Researcher: The target is a DUF2845 domain-containing protein from an uncultured Desulfobacter species.

Target sequence: MRSYVNTYAFRCGDGKRNLASEGQHKYQILKDCGPPVSKEIVGVDESRGVYRIVEEWLYIINERGSKQMYLIKFDDKGIAVKIDWLGKQI

Starting antibody Fv, numbered sequentially along each chain: VH: EVKLEESGGGLVQPGGSMKLSCVASRFFAIYMYHNWVRQSPEKGLEWVAQILSKEYNYATHYAESVKGRFTISRDDSKSSVYLQMNNLRAEDTGIYYCTGQNATNWGQGTLVTVSA VL: DIVMTQAAPSVPVTPGESVSISCRSSKSLLDSDGDNQLYWFLQRPGQSPQLLIYRGSNRDSGVPDRFSGSGSGTAFTLRISRVEAEDVGVYYCMQGLSYEATFGAGTKLELK

Predicted complex (target, then binder):
Amino acid sequence: MRSYVNTYAFRCGDGKRNLASEGQHKYQILKDCGPPVSKEIVGVDESRGVYRIVEEWLYIINERGSKQMYLIKFDDKGIAVKIDWLGKQI
Amino acid sequence: EVKLEESGGGLVQPGGSMKLSCVASRFFAIYMYHNWVRQSPEKGLEWVAQILSKEYNYATHYAESVKGRFTISRDDSKSSVYLQMNNLRAEDTGIYYCTGQNATNWGQGTLVTVSA
Amino acid sequence: DIVMTQAAPSVPVTPGESVSISCRSSKSLLDSDGDNQLYWFLQRPGQSPQLLIYRGSNRDSGVPDRFSGSGSGTAFTLRISRVEAEDVGVYYCMQGLSYEATFGAGTKLELK
Repeated sequence: MRSYVNTYAFRCGDGKRNLASEGQHKYQILKDCGPPVSKEIVGVDESRGVYRIVEEWLYIINERGSKQMYLIKFDDKGIAVKIDWLGKQI
Repeated sequence: EVKLEESGGGLVQPGGSMKLSCVASRFFAIYMYHNWVRQSPEKGLEWVAQILSKEYNYATHYAESVKGRFTISRDDSKSSVYLQMNNLRAEDTGIYYCTGQNATNWGQGTLVTVSA
Repeated sequence: DIVMTQAAPSVPVTPGESVSISCRSSKSLLDSDGDNQLYWFLQRPGQSPQLLIYRGSNRDSGVPDRFSGSGSGTAFTLRISRVEAEDVGVYYCMQGLSYEATFGAGTKLELK
């Protein structure tokens, strides 16, 4: 049976015990993952239909000795509506 | 999202020089390494050069075909990446793209034509 | 140099059909982390390439689930179920195992 749990997510937090995923509020992500490396308030982006992207957070996550980069895009209600993998830092 | 926008392409004679620019729409692009990739009908998609972030001392790598002629650089205060191209040859003709890590994002490209 | 081979230069398809596009590498693309450093891109006419699949089988955000990547080591497949008109373009595979990324020659998906 295919899982309908968010397919766009990454492990974060102490011991990689937590999951940052689409649909979560930014305060839950902050609690579970800690502060992002960088965050930017951005202009309105409606590329995801009715959502307006107003804020983006960058996370750099050590996974098995490599640094993976993830970008979380938040709508104007603070909901993570898109998570992008931005590649391996090295 | 990280938008990359290239500029500086155009027509140049063989042996000439040209500098391409790539501007990232987001400040966090300074944490990423960047590449130049070119596309021509004859050779398809071809990696050209790479520059790492400040954390990795801005180390650079070049394709053998451009080594010694091309120089990649970056200015993090402007969220920009550059490609200085010297001693251009006809085979350098193509669309030049700026890319992010693992080519996860691409600019729209800038055309470089090397022709007498 | 890691040579990336896409044996089919084009694949004709009727809308609604499923299609597979193959890519082979001259060397294993499995990295020390256990990830296949194989990437798929679509270049639509007049556009730059866009990422579809990263590390062998992971869809980029916003890519429809009718696209799937499979394979490991030296042999990889991109499957497109129920092809739509917007899927027309050239599909490239790329290896990202080294700094010197190399690309396949591309496979053009054409509507019959």

Modeller: All structures and effects discussed here come from computation, with none measured by experiment.

Researcher: What does VH Q101->N, in CDR-H3, do in the first round?

Modeller: Predicted affinity increases, and this becomes the working design. Glutamine hydrogen bonds to the backbone of target L86 and lies against G87. Asparagine keeps those contacts, adds a hydrogen bond to the K88 backbone and packs against that residue. Being a methylene shorter probably places the amide better along the target backbone. CDR-H1 also shifts, with VH F27 gaining packing as VH R26 loses some.

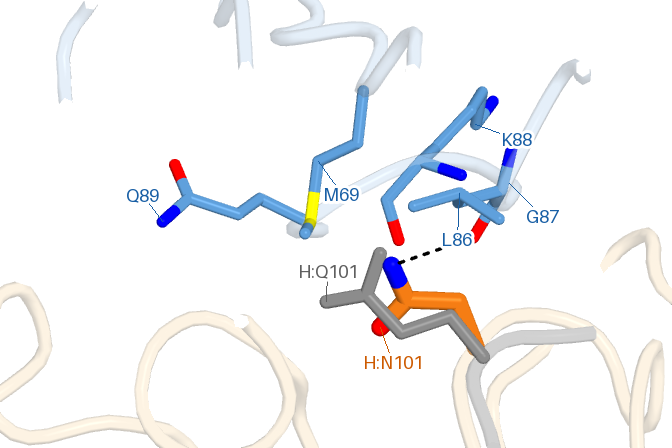
VH Q101->N near target L86, G87 and K88, with the old side chain gray, the new one orange and target residues blue. Each close-up shows one of several predicted models, with close polar atoms joined by dashes; the text follows the consensus of the predictions, so the two can differ.

Researcher: What about VL S32->G + VL S61->F, in CDR-L1 and CDR-L2?

Modeller: The pair decreases predicted affinity and is dropped. VL S32 has no stable contact, and glycine there only grazes target R64. VL S61 hydrogen bonds to target K82 and D84, whereas phenylalanine just rests against K82. A nonpolar ring may suit this charged patch less than a hydroxyl does, but the substitutions are not tested separately.

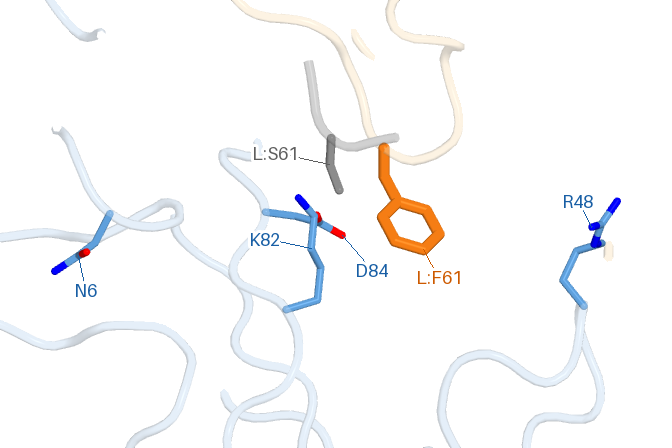
VL S61->F beside target K82 and D84.

Researcher: How does VH T104->V fare in CDR-H3?

Modeller: It increases predicted affinity and joins the working design. Threonine contacts target W85, while valine contacts W85 and L86. The side chains are nearly the same shape, with a methyl replacing the hydroxyl, so the likely benefit is a fully nonpolar surface against a hydrophobic patch. The gain comes even though VL S61 loses its hydrogen bond to target K82.

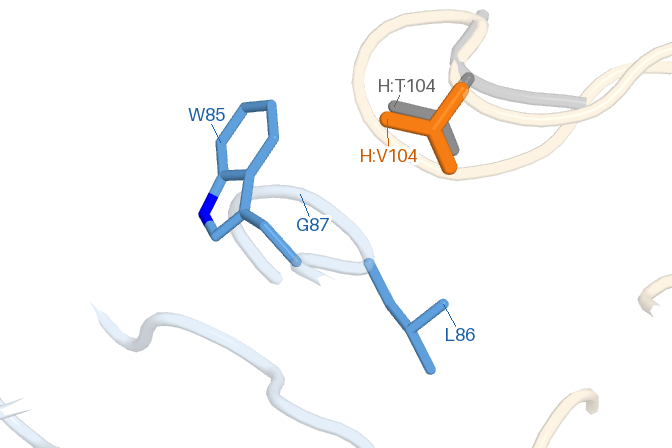
VH T104->V with target W85, L86 and G87.

Researcher: And VH F28->M, in CDR-H1?

Modeller: Predicted affinity decreases, so phenylalanine stays. Its ring sits against target L58, L71 and L86, a cluster of leucines on the strands. Methionine reaches L58 and L71 but misses L86, and neighbouring VH F27 loses contact with target S38, K39 and E40. A broad, rigid ring may cover the cluster and support the loop better than a flexible chain.

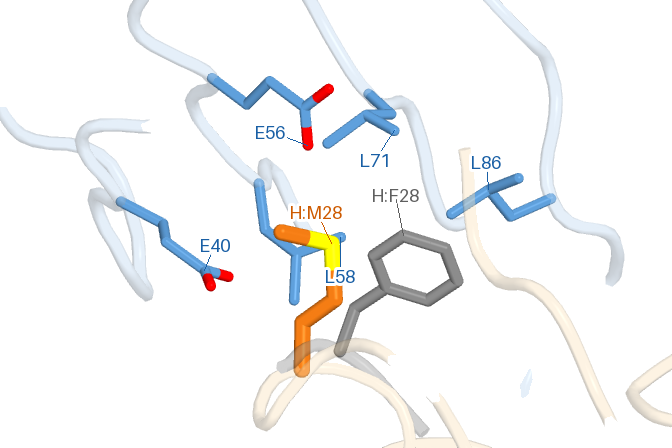
VH F28->M among target L58, L71 and L86.

Researcher: What happens with VH L52->N, in CDR-H2?

Modeller: This round lowers predicted affinity and is not carried forward. Leucine lies against target I90, which asparagine hardly reaches. Nearby, VH Y33 loses its packing with target Q89, as does VH N101 with target K88. A polar amide is presumably a poorer partner for the hydrocarbon side chain of isoleucine.

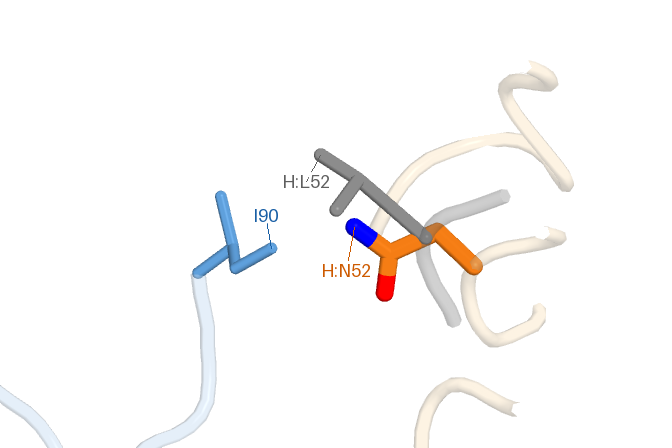
VH L52->N next to target I90.

Researcher: What comes of VH N101->I + VL Y54->F, pairing CDR-H3 with a framework position?

Modeller: Predicted affinity decreases sharply, and neither is kept. In the working design, VH N101 hydrogen bonds to the backbone of target L86 and K88, and VL Y54 leans on target W85. The variant cannot be placed reliably on the target, so its contacts are unknown. An isoleucine side chain cannot form those hydrogen bonds, which is a plausible cause, though this round cannot assign the loss to either substitution.

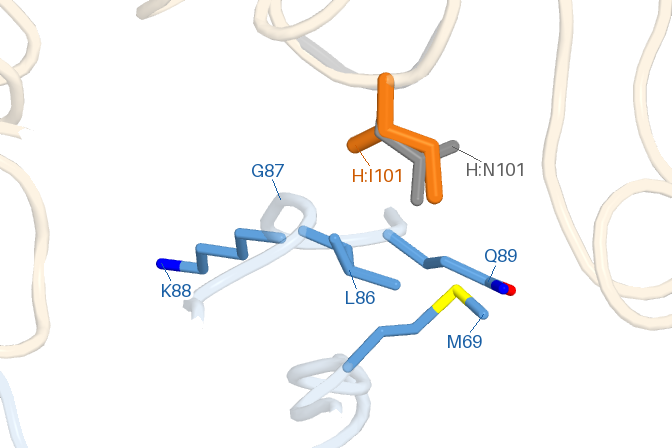
VH N101->I with target L86, G87 and K88.

Researcher: Back in CDR-H1, what does VH F28->L give?

Modeller: A decrease in predicted affinity, leaving the working design as it is. Of the target leucines that phenylalanine covers, the new side chain retains only L71, giving up L58 and L86. VH F27 again comes away from target S38, K39 and E40. Together with methionine, this suggests that hydrophobicity is not enough here and that an aromatic shape matters.

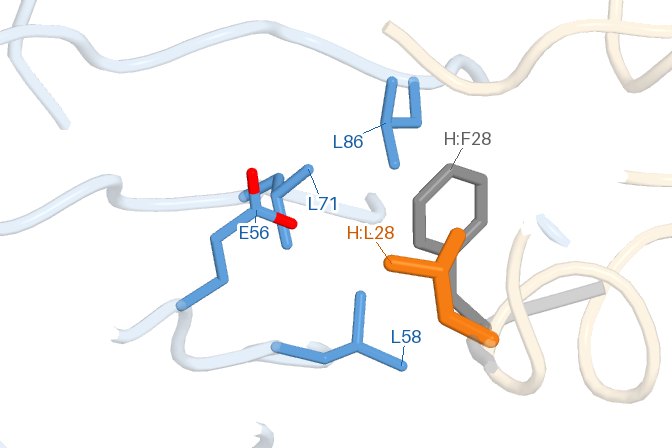
VH F28->L near target L58, L71 and L86.

Researcher: How about VH V104->Y, in CDR-H3?

Modeller: It causes a large decrease in predicted affinity, so valine remains. Valine touches target W85 and L86, but tyrosine keeps only L86. The effect extends to CDR-H1, where VH F27 loses target K39, E56 and L58. The ring is probably too large for this spot and changes how the antibody sits.

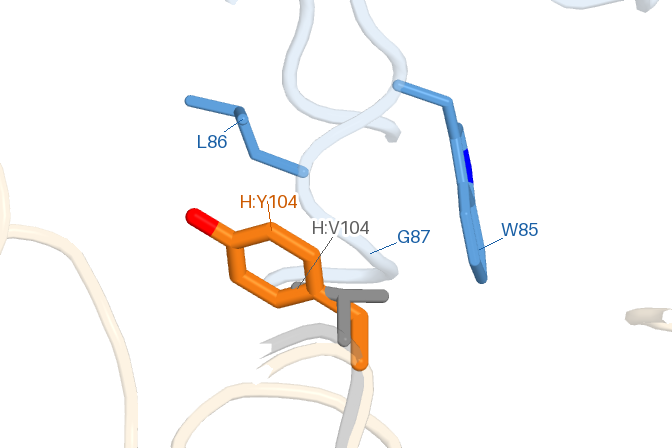
VH V104->Y beside target W85, L86 and G87.

Researcher: What does the framework substitution VL Y54->L do?

Modeller: Predicted affinity is essentially unchanged, and the working design keeps tyrosine. Leucine lies against target W85 just as tyrosine does, so neither the ring nor its hydroxyl appears necessary. That tolerance makes VH N101->I the likelier cause of the loss in the earlier pair, though it remains an inference.

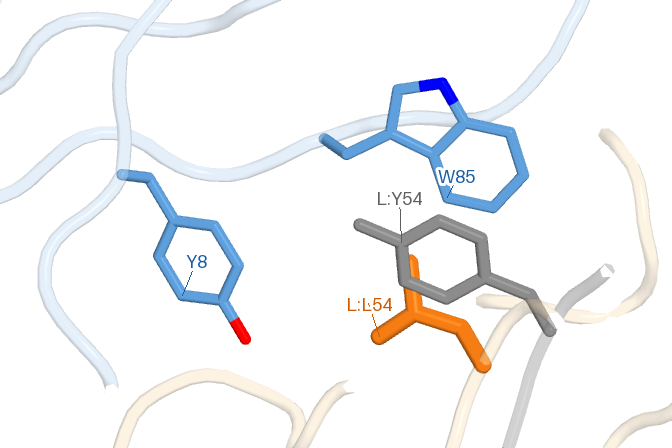
VL Y54->L with target Y8 and W85.

Researcher: And VH R26->Y, in CDR-H1?

Modeller: Here predicted affinity decreases, and arginine is retained. It forms salt bridges with target E40 and E56, whereas tyrosine finds no lasting contact. VH M32 also loses its packing against target L86. This acidic patch seems to call for a long, positively charged side chain, which a neutral ring cannot replace.

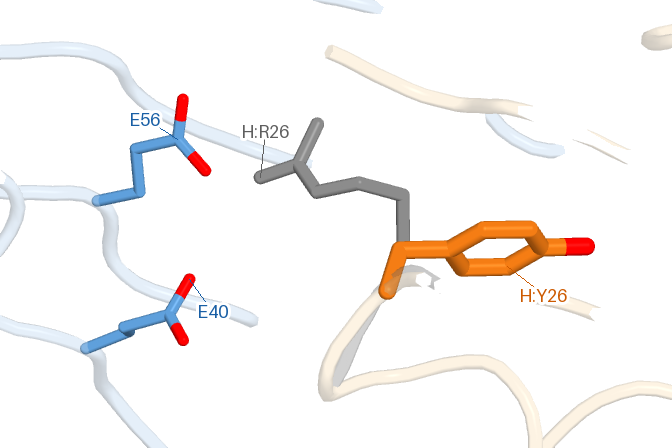
VH R26->Y near target E40 and E56.

Researcher: What is the result of VH F28->Y + VH N102->Q, in CDR-H1 and CDR-H3?

Modeller: Together they increase predicted affinity, and both enter the working design. Tyrosine covers target L58, L71 and L86 as phenylalanine does, preserving the aromatic fit. At VH 102, glutamine keeps the hydrogen bond to the target K88 backbone, while its packing moves from W85 to K88. Elsewhere, VL S61 gains contact with target K82, VH R26 loses its salt bridge to target E40, and VH N101 stops packing against target K88. These exchanges do not clearly explain the gain, and neither substitution can be credited alone.

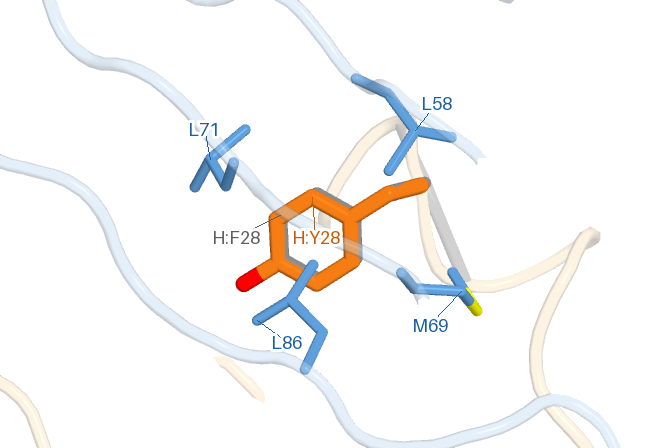
VH F28->Y among target L58, M69, L71 and L86.

Researcher: Where does VH Y33->A, in CDR-H1, leave things?

Modeller: Predicted affinity stays about level, and alanine is not adopted. Tyrosine contacts target Q89 and I90, and alanine only I90. VH S53 gains hydrogen bonding to the backbone of target I90, while VH E55 trades its salt bridge with target K67 for packing against Q89. The new contacts may make up for the missing ring.

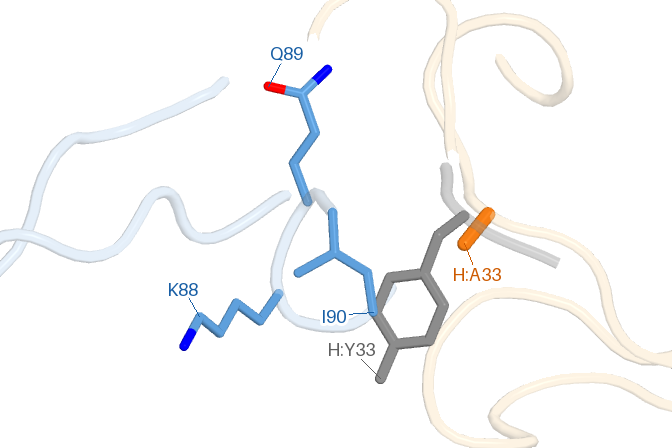
VH Y33->A beside target K88, Q89 and I90.

Researcher: What about VL Q37->D, in CDR-L1?

Modeller: There is no clear change in predicted affinity, so glutamine stays. It only brushes target K88, whereas aspartate forms a salt bridge with it. However, K88 also ends up near the positive VL R55, and VH Y33 loses target I90. Those costs, along with that of stripping water from charged groups, may cancel the attraction.

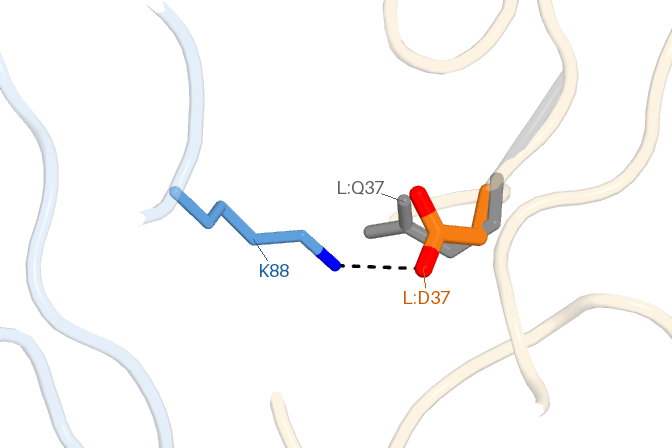
VL Q37->D next to target K88.

Researcher: How does VL Y54->A fare in the framework?

Modeller: Predicted affinity holds steady, and the working design is unaltered. Even alanine keeps the contact that tyrosine makes with target W85, and VL D33 gains a hydrogen bond to target S66. With tyrosine, leucine and alanine performing alike, side-chain size seems to matter little at this position.

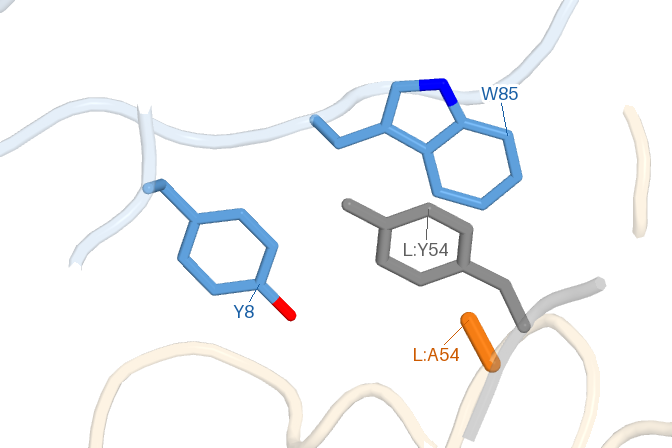
VL Y54->A near target Y8 and W85.

Researcher: And VH V104->A, in CDR-H3?

Modeller: That decreases predicted affinity and is set aside. Valine's packing against target W85 and L86 disappears, with alanine making no persistent contact. VL S61 also loses its packing with target K82 and its hydrogen bond to D84. The series points to a narrow preference, with alanine apparently too small, tyrosine too large and threonine too polar.

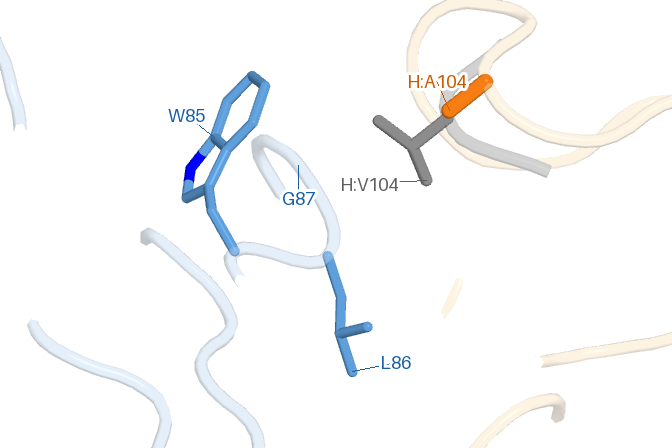
VH V104->A with target W85, L86 and G87.

Researcher: What follows from VH Y56->L, in CDR-H2?

Modeller: Predicted affinity goes down, so tyrosine is kept. It spans target Q89 and I90, at the end of the target sequence, while leucine meets only I90. Leucine suits the isoleucine, but it probably lacks the reach and flat face needed to cover the glutamine as well.

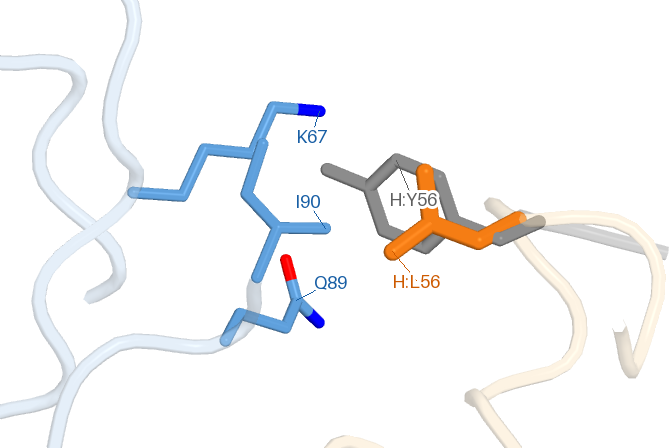
VH Y56->L beside target K67, Q89 and I90.

Researcher: What does VL D33->T do in CDR-L1?

Modeller: It leaves predicted affinity much the same and is not taken up. Aspartate has only glancing contact with target R64 and S66. Threonine packs against R64, and its backbone hydrogen bonds to that residue. The closer contact brings no evident benefit, for reasons the contacts alone do not reveal.

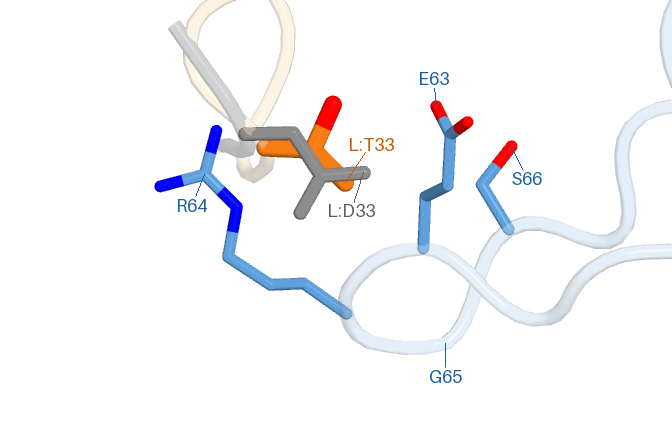
VL D33->T near target R64, G65 and S66.

Researcher: How about VH N101->F, in CDR-H3?

Modeller: Predicted affinity decreases steeply, and asparagine stays. Phenylalanine lies against target M69, G87, K88 and Q89, where asparagine packs only against G87, but it gives up the hydrogen bond to the L86 backbone. VH V104 also loses target W85 and L86, and VH Y33 loses target I90. The ring seems to win its own contacts by displacing its neighbours, while removing a polar partner for the target backbone.

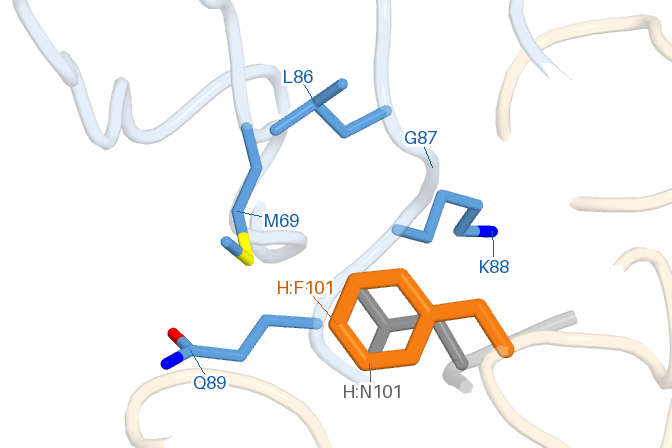
VH N101->F among target M69, L86, G87, K88 and Q89.

Researcher: Which design is best overall?

Modeller: The working design carrying VH F28->Y + VH Q101->N + VH N102->Q + VH T104->V. Its predicted affinity is far higher than that of the starting antibody, and its interface is modelled with confidence.

Final sequence: VH: EVKLEESGGGLVQPGGSMKLSCVASRFYAIYMYHNWVRQSPEKGLEWVAQILSKEYNYATHYAESVKGRFTISRDDSKSSVYLQMNNLRAEDTGIYYCTGNQAVNWGQGTLVTVSA VL: DIVMTQAAPSVPVTPGESVSISCRSSKSLLDSDGDNQLYWFLQRPGQSPQLLIYRGSNRDSGVPDRFSGSGSGTAFTLRISRVEAEDVGVYYCMQGLSYEATFGAGTKLELK

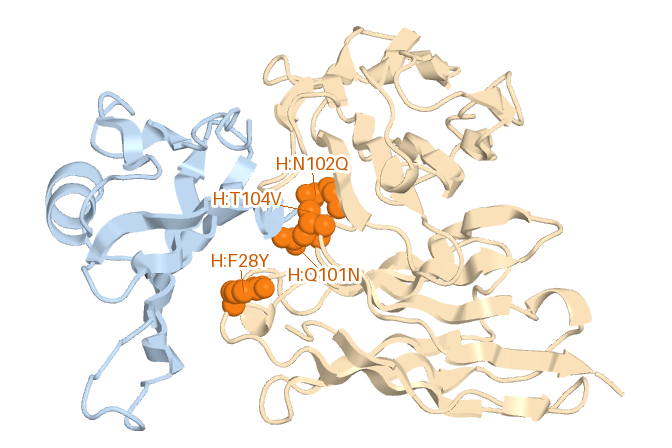
The whole final complex, with the target pale blue, the binder pale orange and side chains that differ from the start as orange spheres.

Researcher: So what does this target want from a binder?

Modeller: The predictions favor a close fit of CDR-H3 along target W85 to K88. That means a short amide at VH 101 to hydrogen bond with the backbone, and a compact nonpolar valine at VH 104 against W85 and L86. They also favor an aromatic ring at VH 28 over target L58, L71 and L86, with VH F27 packed alongside. Tyrosine at VH 28 and glutamine at VH 102 are supported as an improvement only together.

Around that core, the preferred residues are arginine at VH 26 facing target E56, leucine at VH 52 against target I90, and tyrosine at VH 56 across target Q89 and I90. A small polar residue at VL 61 may suit target K82 and D84, though that evidence comes from a paired substitution. VH 33, VL 33, VL 37 and VL 54 tolerate the single substitutions tried, and an added salt bridge or hydrogen bond in CDR-L1 brings no clear predicted gain.

Above all, the predictions argue against bulky rings at VH 101 and VH 104. They also disfavor shrinking VH 104, swapping the ring at VH 28 or VH 56 for a nonaromatic chain, removing the charge at VH 26 and making VH 52 polar.